Substitutions in a nanobody against a HigA antidote protein

The target is a HigA family addiction module antidote protein from the Terrabacteria group.

Target sequence: MSTERRLSPIHPGKILNEEFLVPMQVSQYRLAKEMGVDATRIHSIVKGKRAITAETALLLGRFFGNSPGFWMGLQSQYDLEVAQDRLSESYPIGTETDRSGWVQAG

Starting nanobody, numbered sequentially along its chain: QVQLQESGGGLVQAGGSLRLSCAASGSISSDNLMGWYRQAPGKEREFVAAINSRGITNYADSVKGRFTISRDNAKNTVYLQMNSLKPEDTAVYYCAVFDVSGRIRTYWGQGTQVTVSS

The two are predicted to dock like this:
Amino acid sequence: MSTERRLSPIHPGKILNEEFLVPMQVSQYRLAKEMGVDATRIHSIVKGKRAITAETALLLGRFFGNSPGFWMGLQSQYDLEVAQDRLSESYPIGTETDRSGWVQAG
Amino acid sequence: QVQLQESGGGLVQAGGSLRLSCAASGSISSDNLMGWYRQAPGKEREFVAAINSRGITNYADSVKGRFTISRDNAKNTVYLQMNSLKPEDTAVYYCAVFDVSGRIRTYWGQGTQVTVSS
Repeated sequence: MSTERRLSPIHPGKILNEEFLVPMQVSQYRLAKEMGVDATRIHSIVKGKRAITAETALLLGRFFGNSPGFWMGLQSQYDLEVAQDRLSESYPIGTETDRSGWVQAG
Repeated sequence: QVQLQESGGGLVQAGGSLRLSCAASGSISSDNLMGWYRQAPGKEREFVAAINSRGITNYADSVKGRFTISRDNAKNTVYLQMNSLKPEDTAVYYCAVFDVSGRIRTYWGQGTQVTVSS
């Protein structure tokens, strides 16, 4: 029935920009200044060229007041999805055997 | 659902002071930012100040040193102390709350008028 491929993995920088910075009207320059980092670091993250490291997650958590784990979680999910796509290209056997009914940990 | 109640606006002479308050009610996670934005006639709404749940503050350059944001976490209330007011501070001031505990959720107040006469 549906044969659509899964959408491309969403880099955490897209979430940072579209869900946090834009609605709050915080520029990338302002964020970098308040974090004490170079503006090119924030720009690279937003463009999907740089990962959110644990250090960056701590700084983002300090600025927004949320858990650094939220940011690390976004990065971890992105990394898993990228690796899954890469693995599927290398080992296409089994892509048809996904039983969607797998029990997931709660 | 979050409801915001602003107060404290009014007419004031240049050089004077006002204190804005905004009380948030309803279900808000402890991970939130509260802030103030303003919109003068014919202009885009602009950022004024924000404070996160841990007390970290951020100010627009145009108000730094004159305005002070603070919050009372027990009351879910944010304040903006505005000193040394100038006619160019005349605007509708909007309270905003950003729930940042996961997927962001944004709530806006109805606005309160601040008018600074020369």

All structures and outcomes described here are computed predictions, unverified by measurement.

If the starting binder receives the substitution R103K, it is predicted to bind less strongly. Its R103, in CDR3, forms a salt bridge with target E19, whereas the lysine variant has no reliable binding pose. Since the charge is conserved, the reach or shape of arginine may matter. The starting sequence remains the working design.

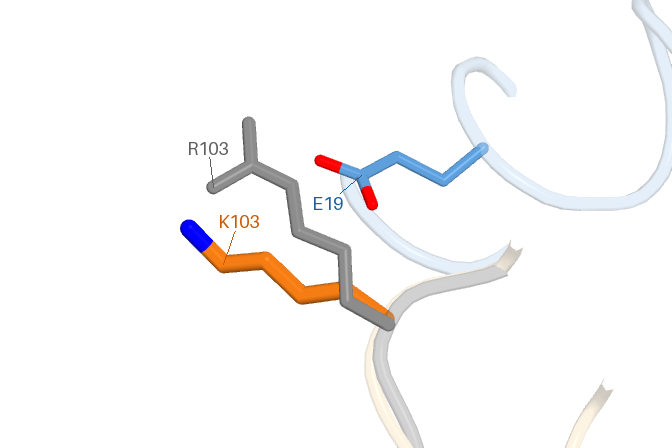
R103K beside target E19, with the old side chain gray, the new one orange and the target blue. Only one of the repeated predictions is pictured each time, with dashes for its possible hydrogen bonds; the text goes by what most predictions agree on, which may be fewer bonds.

Predicted binding after D31A is reduced. D31 in CDR1 rests against target N66, and with alanine the binder cannot be placed with confidence. This polar contact may help position the loop, and D31 stays.

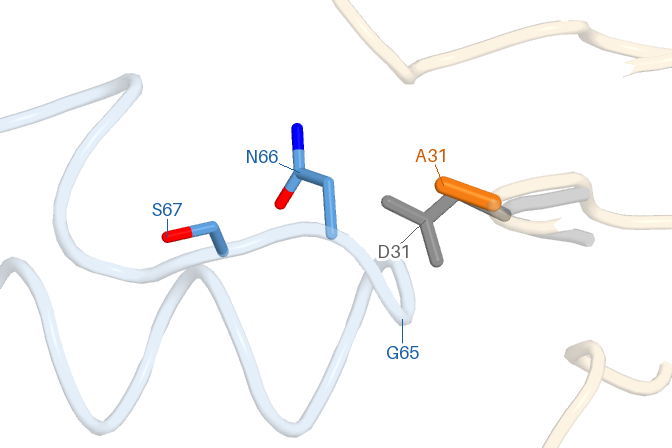
D31A with target G65, N66 and S67.

The variant combining F98K and I104L in CDR3 has increased predicted affinity. Where F98 lay against target M24, K98 packs along target E19, forming a salt bridge and a hydrogen bond to its backbone. L104 keeps the isoleucine's contacts with target E19 and F20 but exchanges M24 for F70.

The whole binder shifts: its L33 moves from target F64 to F20, its Y37 leaves target M24 to hydrogen-bond with the backbone of P23, and its F47 meets M24. Lysine plausibly suits the acidic side chain and leucine the aromatic ones, though neither substitution can be credited alone. Both enter the working design.

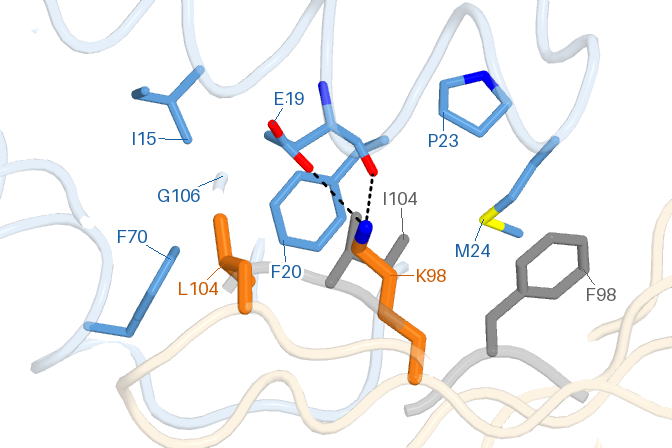
F98K and I104L with target E19, F20, M24 and F70.

With K98N and G102I, the modelled association seems to deteriorate sharply. Asparagine is shorter than lysine and lacks the charge to pair with target E19. Isoleucine adds bulk at a CDR3 glycine that only grazes target F70. Either could account for the lack of a dependable pose, and neither is kept.

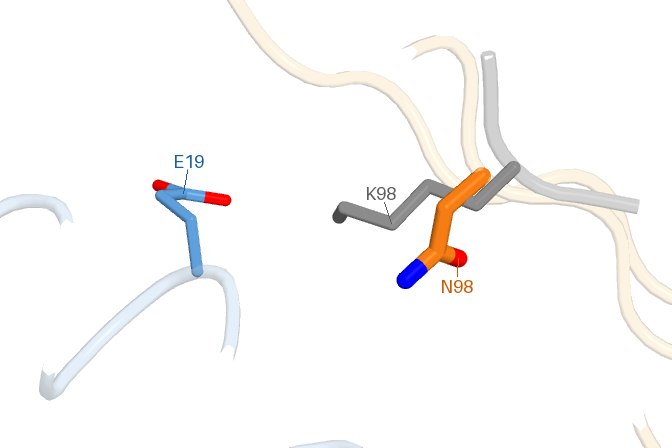
K98N with target E19.

If S101R is tested, it is expected to come out far behind the working design. S101 in CDR3 makes only glancing contact with target F70, yet arginine leaves the complex poorly defined. With so little contact to lose, the likelier cause is that the loop cannot accommodate a larger residue. Serine stays.

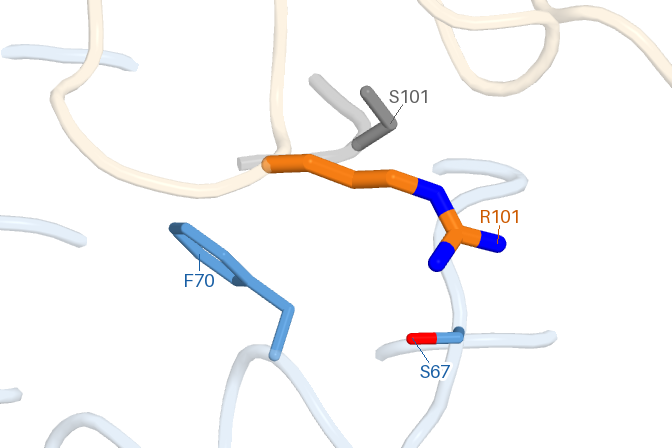
S101R with target S67 and F70.

For I56V with L104I, the predicted effect on binding is unfavorable. Position 56 in CDR2 still meets target F63, and position 104 still meets target E19, F20 and F70. Binder N52 and S53 gain hydrogen bonds to the backbone of target F64 and G65, respectively, but K98 loses its own to target E19. Altered branching at 104 may disturb the lysine, although the valine could also contribute. The pair is discarded.

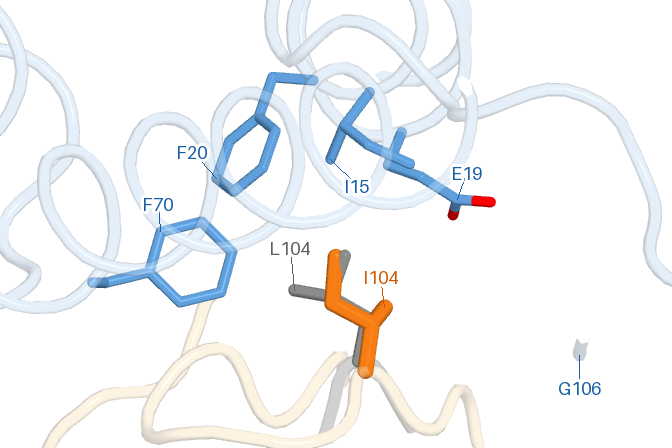
L104I with target E19, F20 and F70.

If the binder carries A50L and L104Y, it is predicted to bind far less strongly. The small A50 in CDR2 sits against target M24, and L104 fits against target E19, F20 and F70. Enlarging both leaves no convincing pose, which suggests crowding at one or both sites. The working design is unchanged.

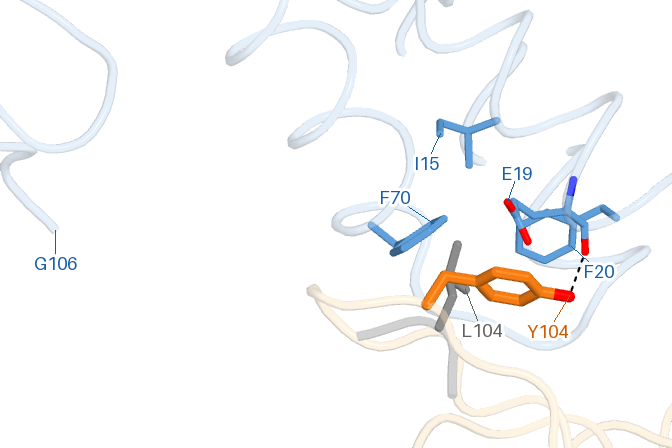
L104Y with target E19, F20 and F70.

Computed binding after L33I is improved. This CDR1 residue contacts target F20 and M24 both before and after, so its partners do not explain the gain. Isoleucine branches closer to the backbone and may fit the same hydrophobic surface more snugly. I33 is carried forward.

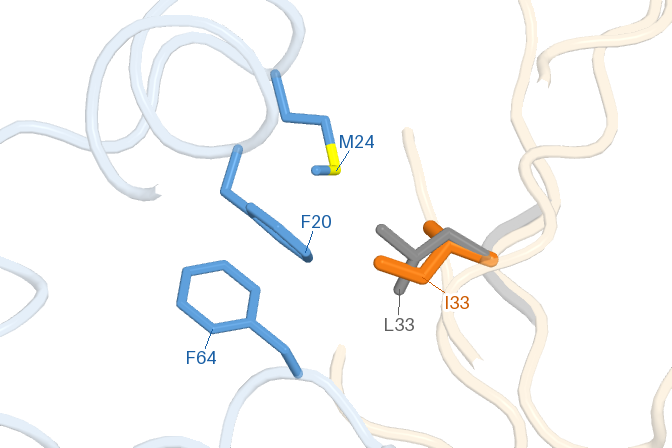
L33I with target F20, M24 and F64.

The variant with R54I and S101V has greatly decreased predicted affinity. R54 in CDR2 hydrogen-bonds to the backbone of target G61 and R62 and lies against G65. An isoleucine side chain cannot donate such bonds, and I54 holds no consistent contact, while V101 loses the serine's faint touch on target F70. The cost cannot be divided between them, and both are dropped.

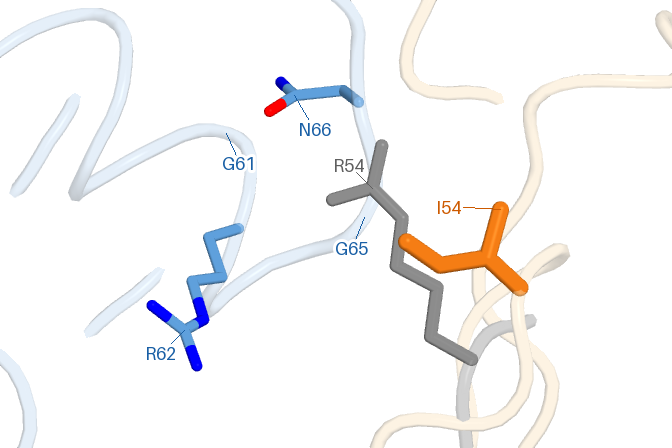
R54I with target G61, R62 and G65.

With S53D and R54H in CDR2, the modelled association seems to weaken. D53, like the serine, only brushes target G65. H54 does no more than that, giving up the arginine's hydrogen bonds to target G61 and R62, probably because it is too short to reach them. Neither is retained.

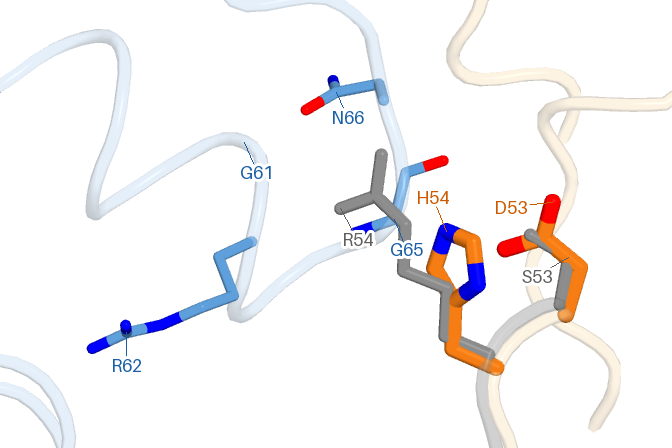
S53D and R54H with target G61, R62 and G65.

If K98N is tested alone, it is expected to fall far behind the working design. The lysine's packing, hydrogen bond and salt bridge with target E19 give way to an uncertain pose. Asparagine is thus damaging even without G102I, and K98 stays.

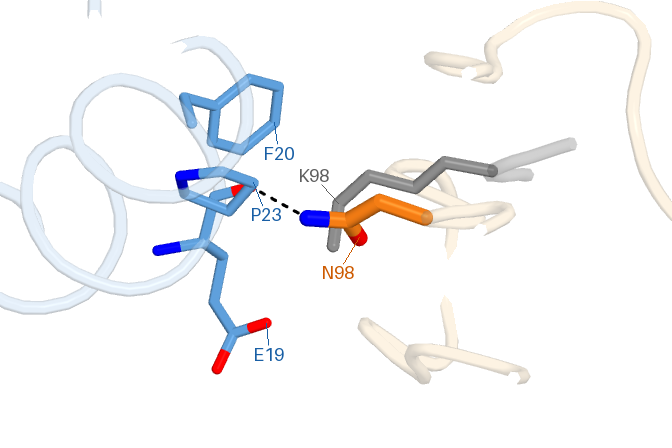
K98N with target E19, F20 and P23.

The computed verdict on K98L with G102D is strongly unfavorable. Leucine offers hydrocarbon for packing but no charge for target E19, while aspartate puts an acid in the loop that approaches this glutamate. Either may explain why no clear binding mode emerges, and the pair is set aside.

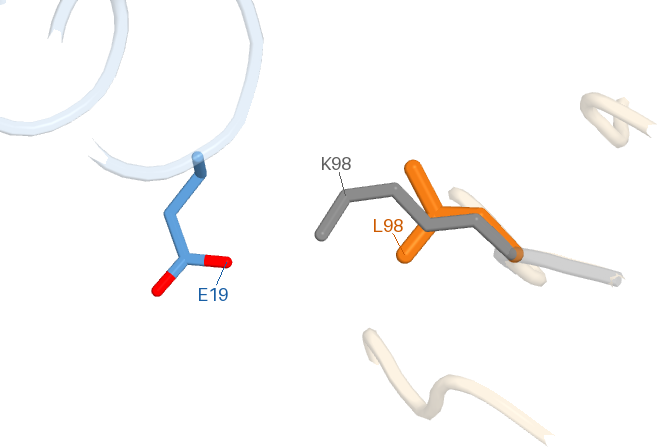
K98L, laid onto the working design's pose, with target E19.

If I33R and S53D are introduced, the binder is predicted to hold the target much less strongly. Arginine brings a charge to the spot where I33 covers the hydrophobic target residues F20 and M24, and the pose becomes unreliable. Burying that charge is a plausible cost, though D53, near target G65, may share the blame. Both are rejected.

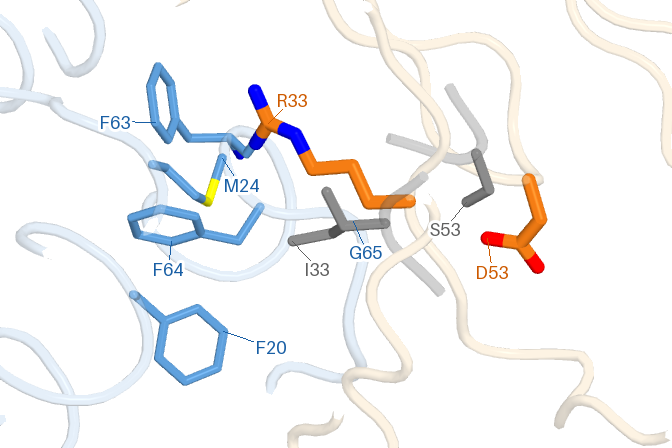
I33R and S53D with target F20, M24 and G65.

Predicted binding after K98P and G102R is greatly reduced. Proline cannot reproduce the lysine's bonds to target E19 and constrains the backbone, while arginine replaces a flexible glycine near target F70. No trustworthy pose results, so a positive charge elsewhere in CDR3 does not appear to compensate here. K98 and G102 remain.

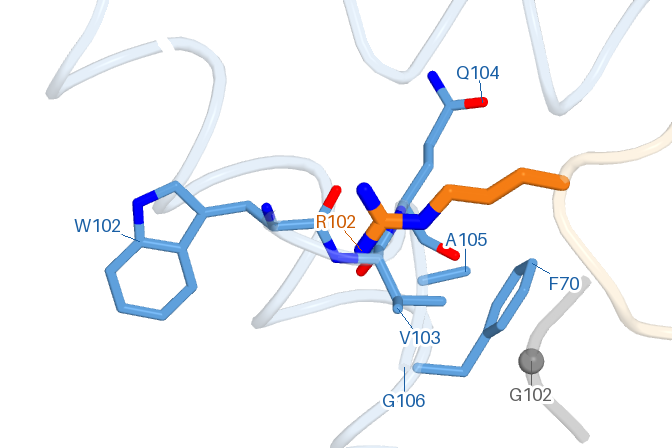
G102R, laid onto the working design's pose, with target F70 and W102 to G106.

The S101H variant has much lower predicted affinity than the working design. Histidine makes no lasting contact, where serine just reached target F70. That small loss does not explain the result, but arginine, valine and histidine at 101 all occur in much poorer variants, suggesting that the loop needs a small residue. S101 is kept.

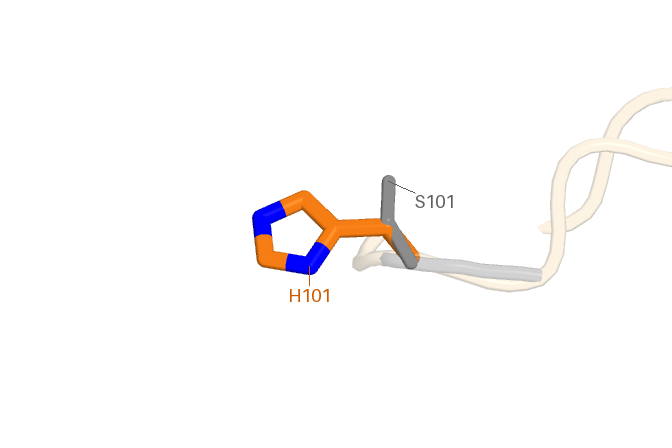
S101H, with no target residue near enough to be drawn.

With N52I and I56T in CDR2, the modelled association seems to improve. N52 hydrogen-bonds to the backbone of target F63 and lies against F64 and G65, whereas I52 nestles among M24, F63 and F64. The binder's S53 now supplies a hydrogen bond to that backbone, and T56 preserves the packing against target F63. The binder apparently gains hydrophobic contact while a neighbor takes over the polar role. The two substitutions are not tested apart, and both join the working design.

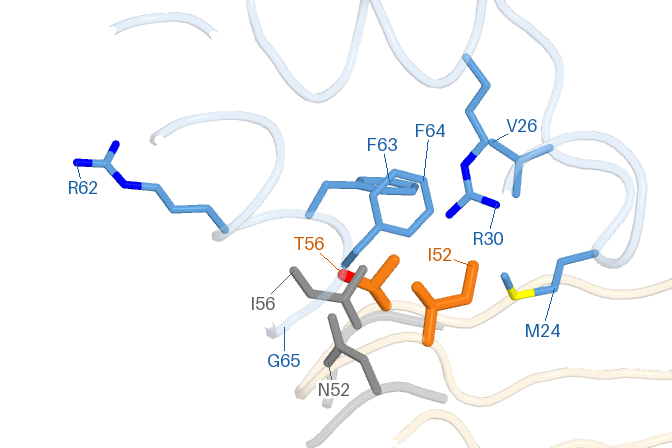
N52I and I56T with target M24, F63, F64 and G65.

If V100H is tested, it is expected to trail the working design by a wide margin. V100 in CDR3 contacts target F20 and N66 and hydrogen-bonds to N66 through its own backbone. Histidine keeps both partners and adds target F70, but the hydrogen bond disappears, as does the packing of K98 against target E19. The larger ring may displace the loop, and valine is retained.

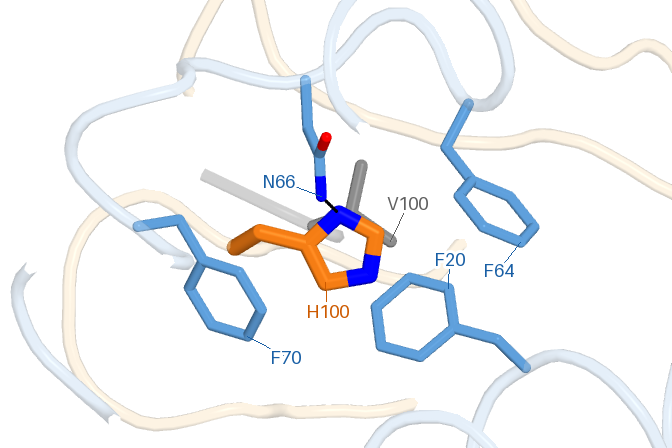
V100H with target F20, N66 and F70.

For D31L with S53V, the prediction is strongly unfavorable. L31 gives up target N66 and scarcely reaches G65, while V53 trades the serine's hydrogen bond to target F63 for packing against G65. Binder T56 also loses target F63, and V100 loses its hydrogen bond to target N66. These polar contacts seem poorly served by hydrophobic replacements, and neither is adopted.

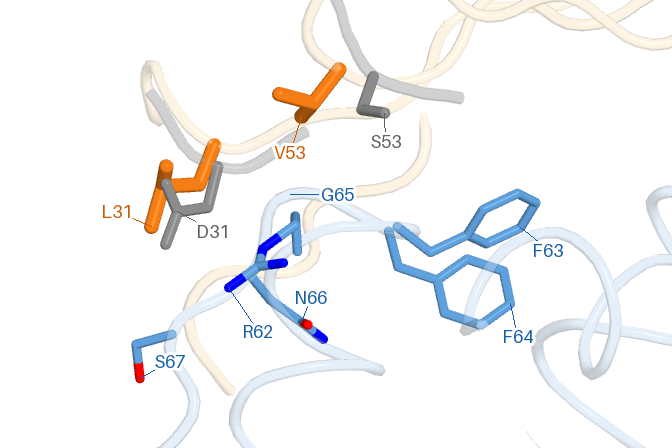
D31L and S53V with target F63, G65 and N66.

The best design overall carries L33I, N52I, I56T, F98K and I104L. It is predicted to bind far better than the starting nanobody, and its interface is modelled with confidence.

Final sequence: QVQLQESGGGLVQAGGSLRLSCAASGSISSDNIMGWYRQAPGKEREFVAAIISRGTTNYADSVKGRFTISRDNAKNTVYLQMNSLKPEDTAVYYCAVKDVSGRLRTYWGQGTQVTVSS

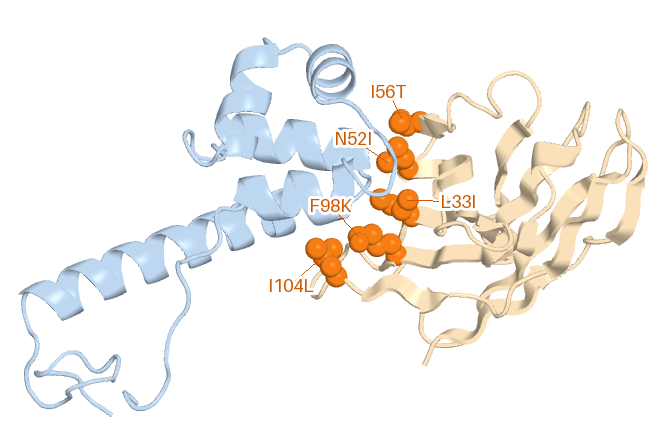
The final complex, with the target pale blue, the binder pale orange and the side chains that differ from the start as orange spheres.

The predictions favor a binder that covers target F20, M24, F63, F64 and F70 with aliphatic side chains of modest size: isoleucine at 33 and 52, alanine at 50, valine at 100 and leucine at 104, supported by F47 and T56. Around this patch they favor lysine at 98 for target E19, aspartate at 31 against target N66, and serine at 53 for the backbone of target F63. Binder Y37, T57 and N58, never varied, add hydrogen bonds to the target's backbone from P23 to Q25 and to its R30. Arginine fares better than the replacements tried at 54 and 103, although neither is among the final interface's main contacts.

The changes to avoid are removing the binder's K98, shortening D31 to alanine and enlarging V100 or S101. Paired substitutions also argue, less certainly, against a charge at 33, hydrophobic residues at 31 and 53, and added bulk at 50, 102 or 104.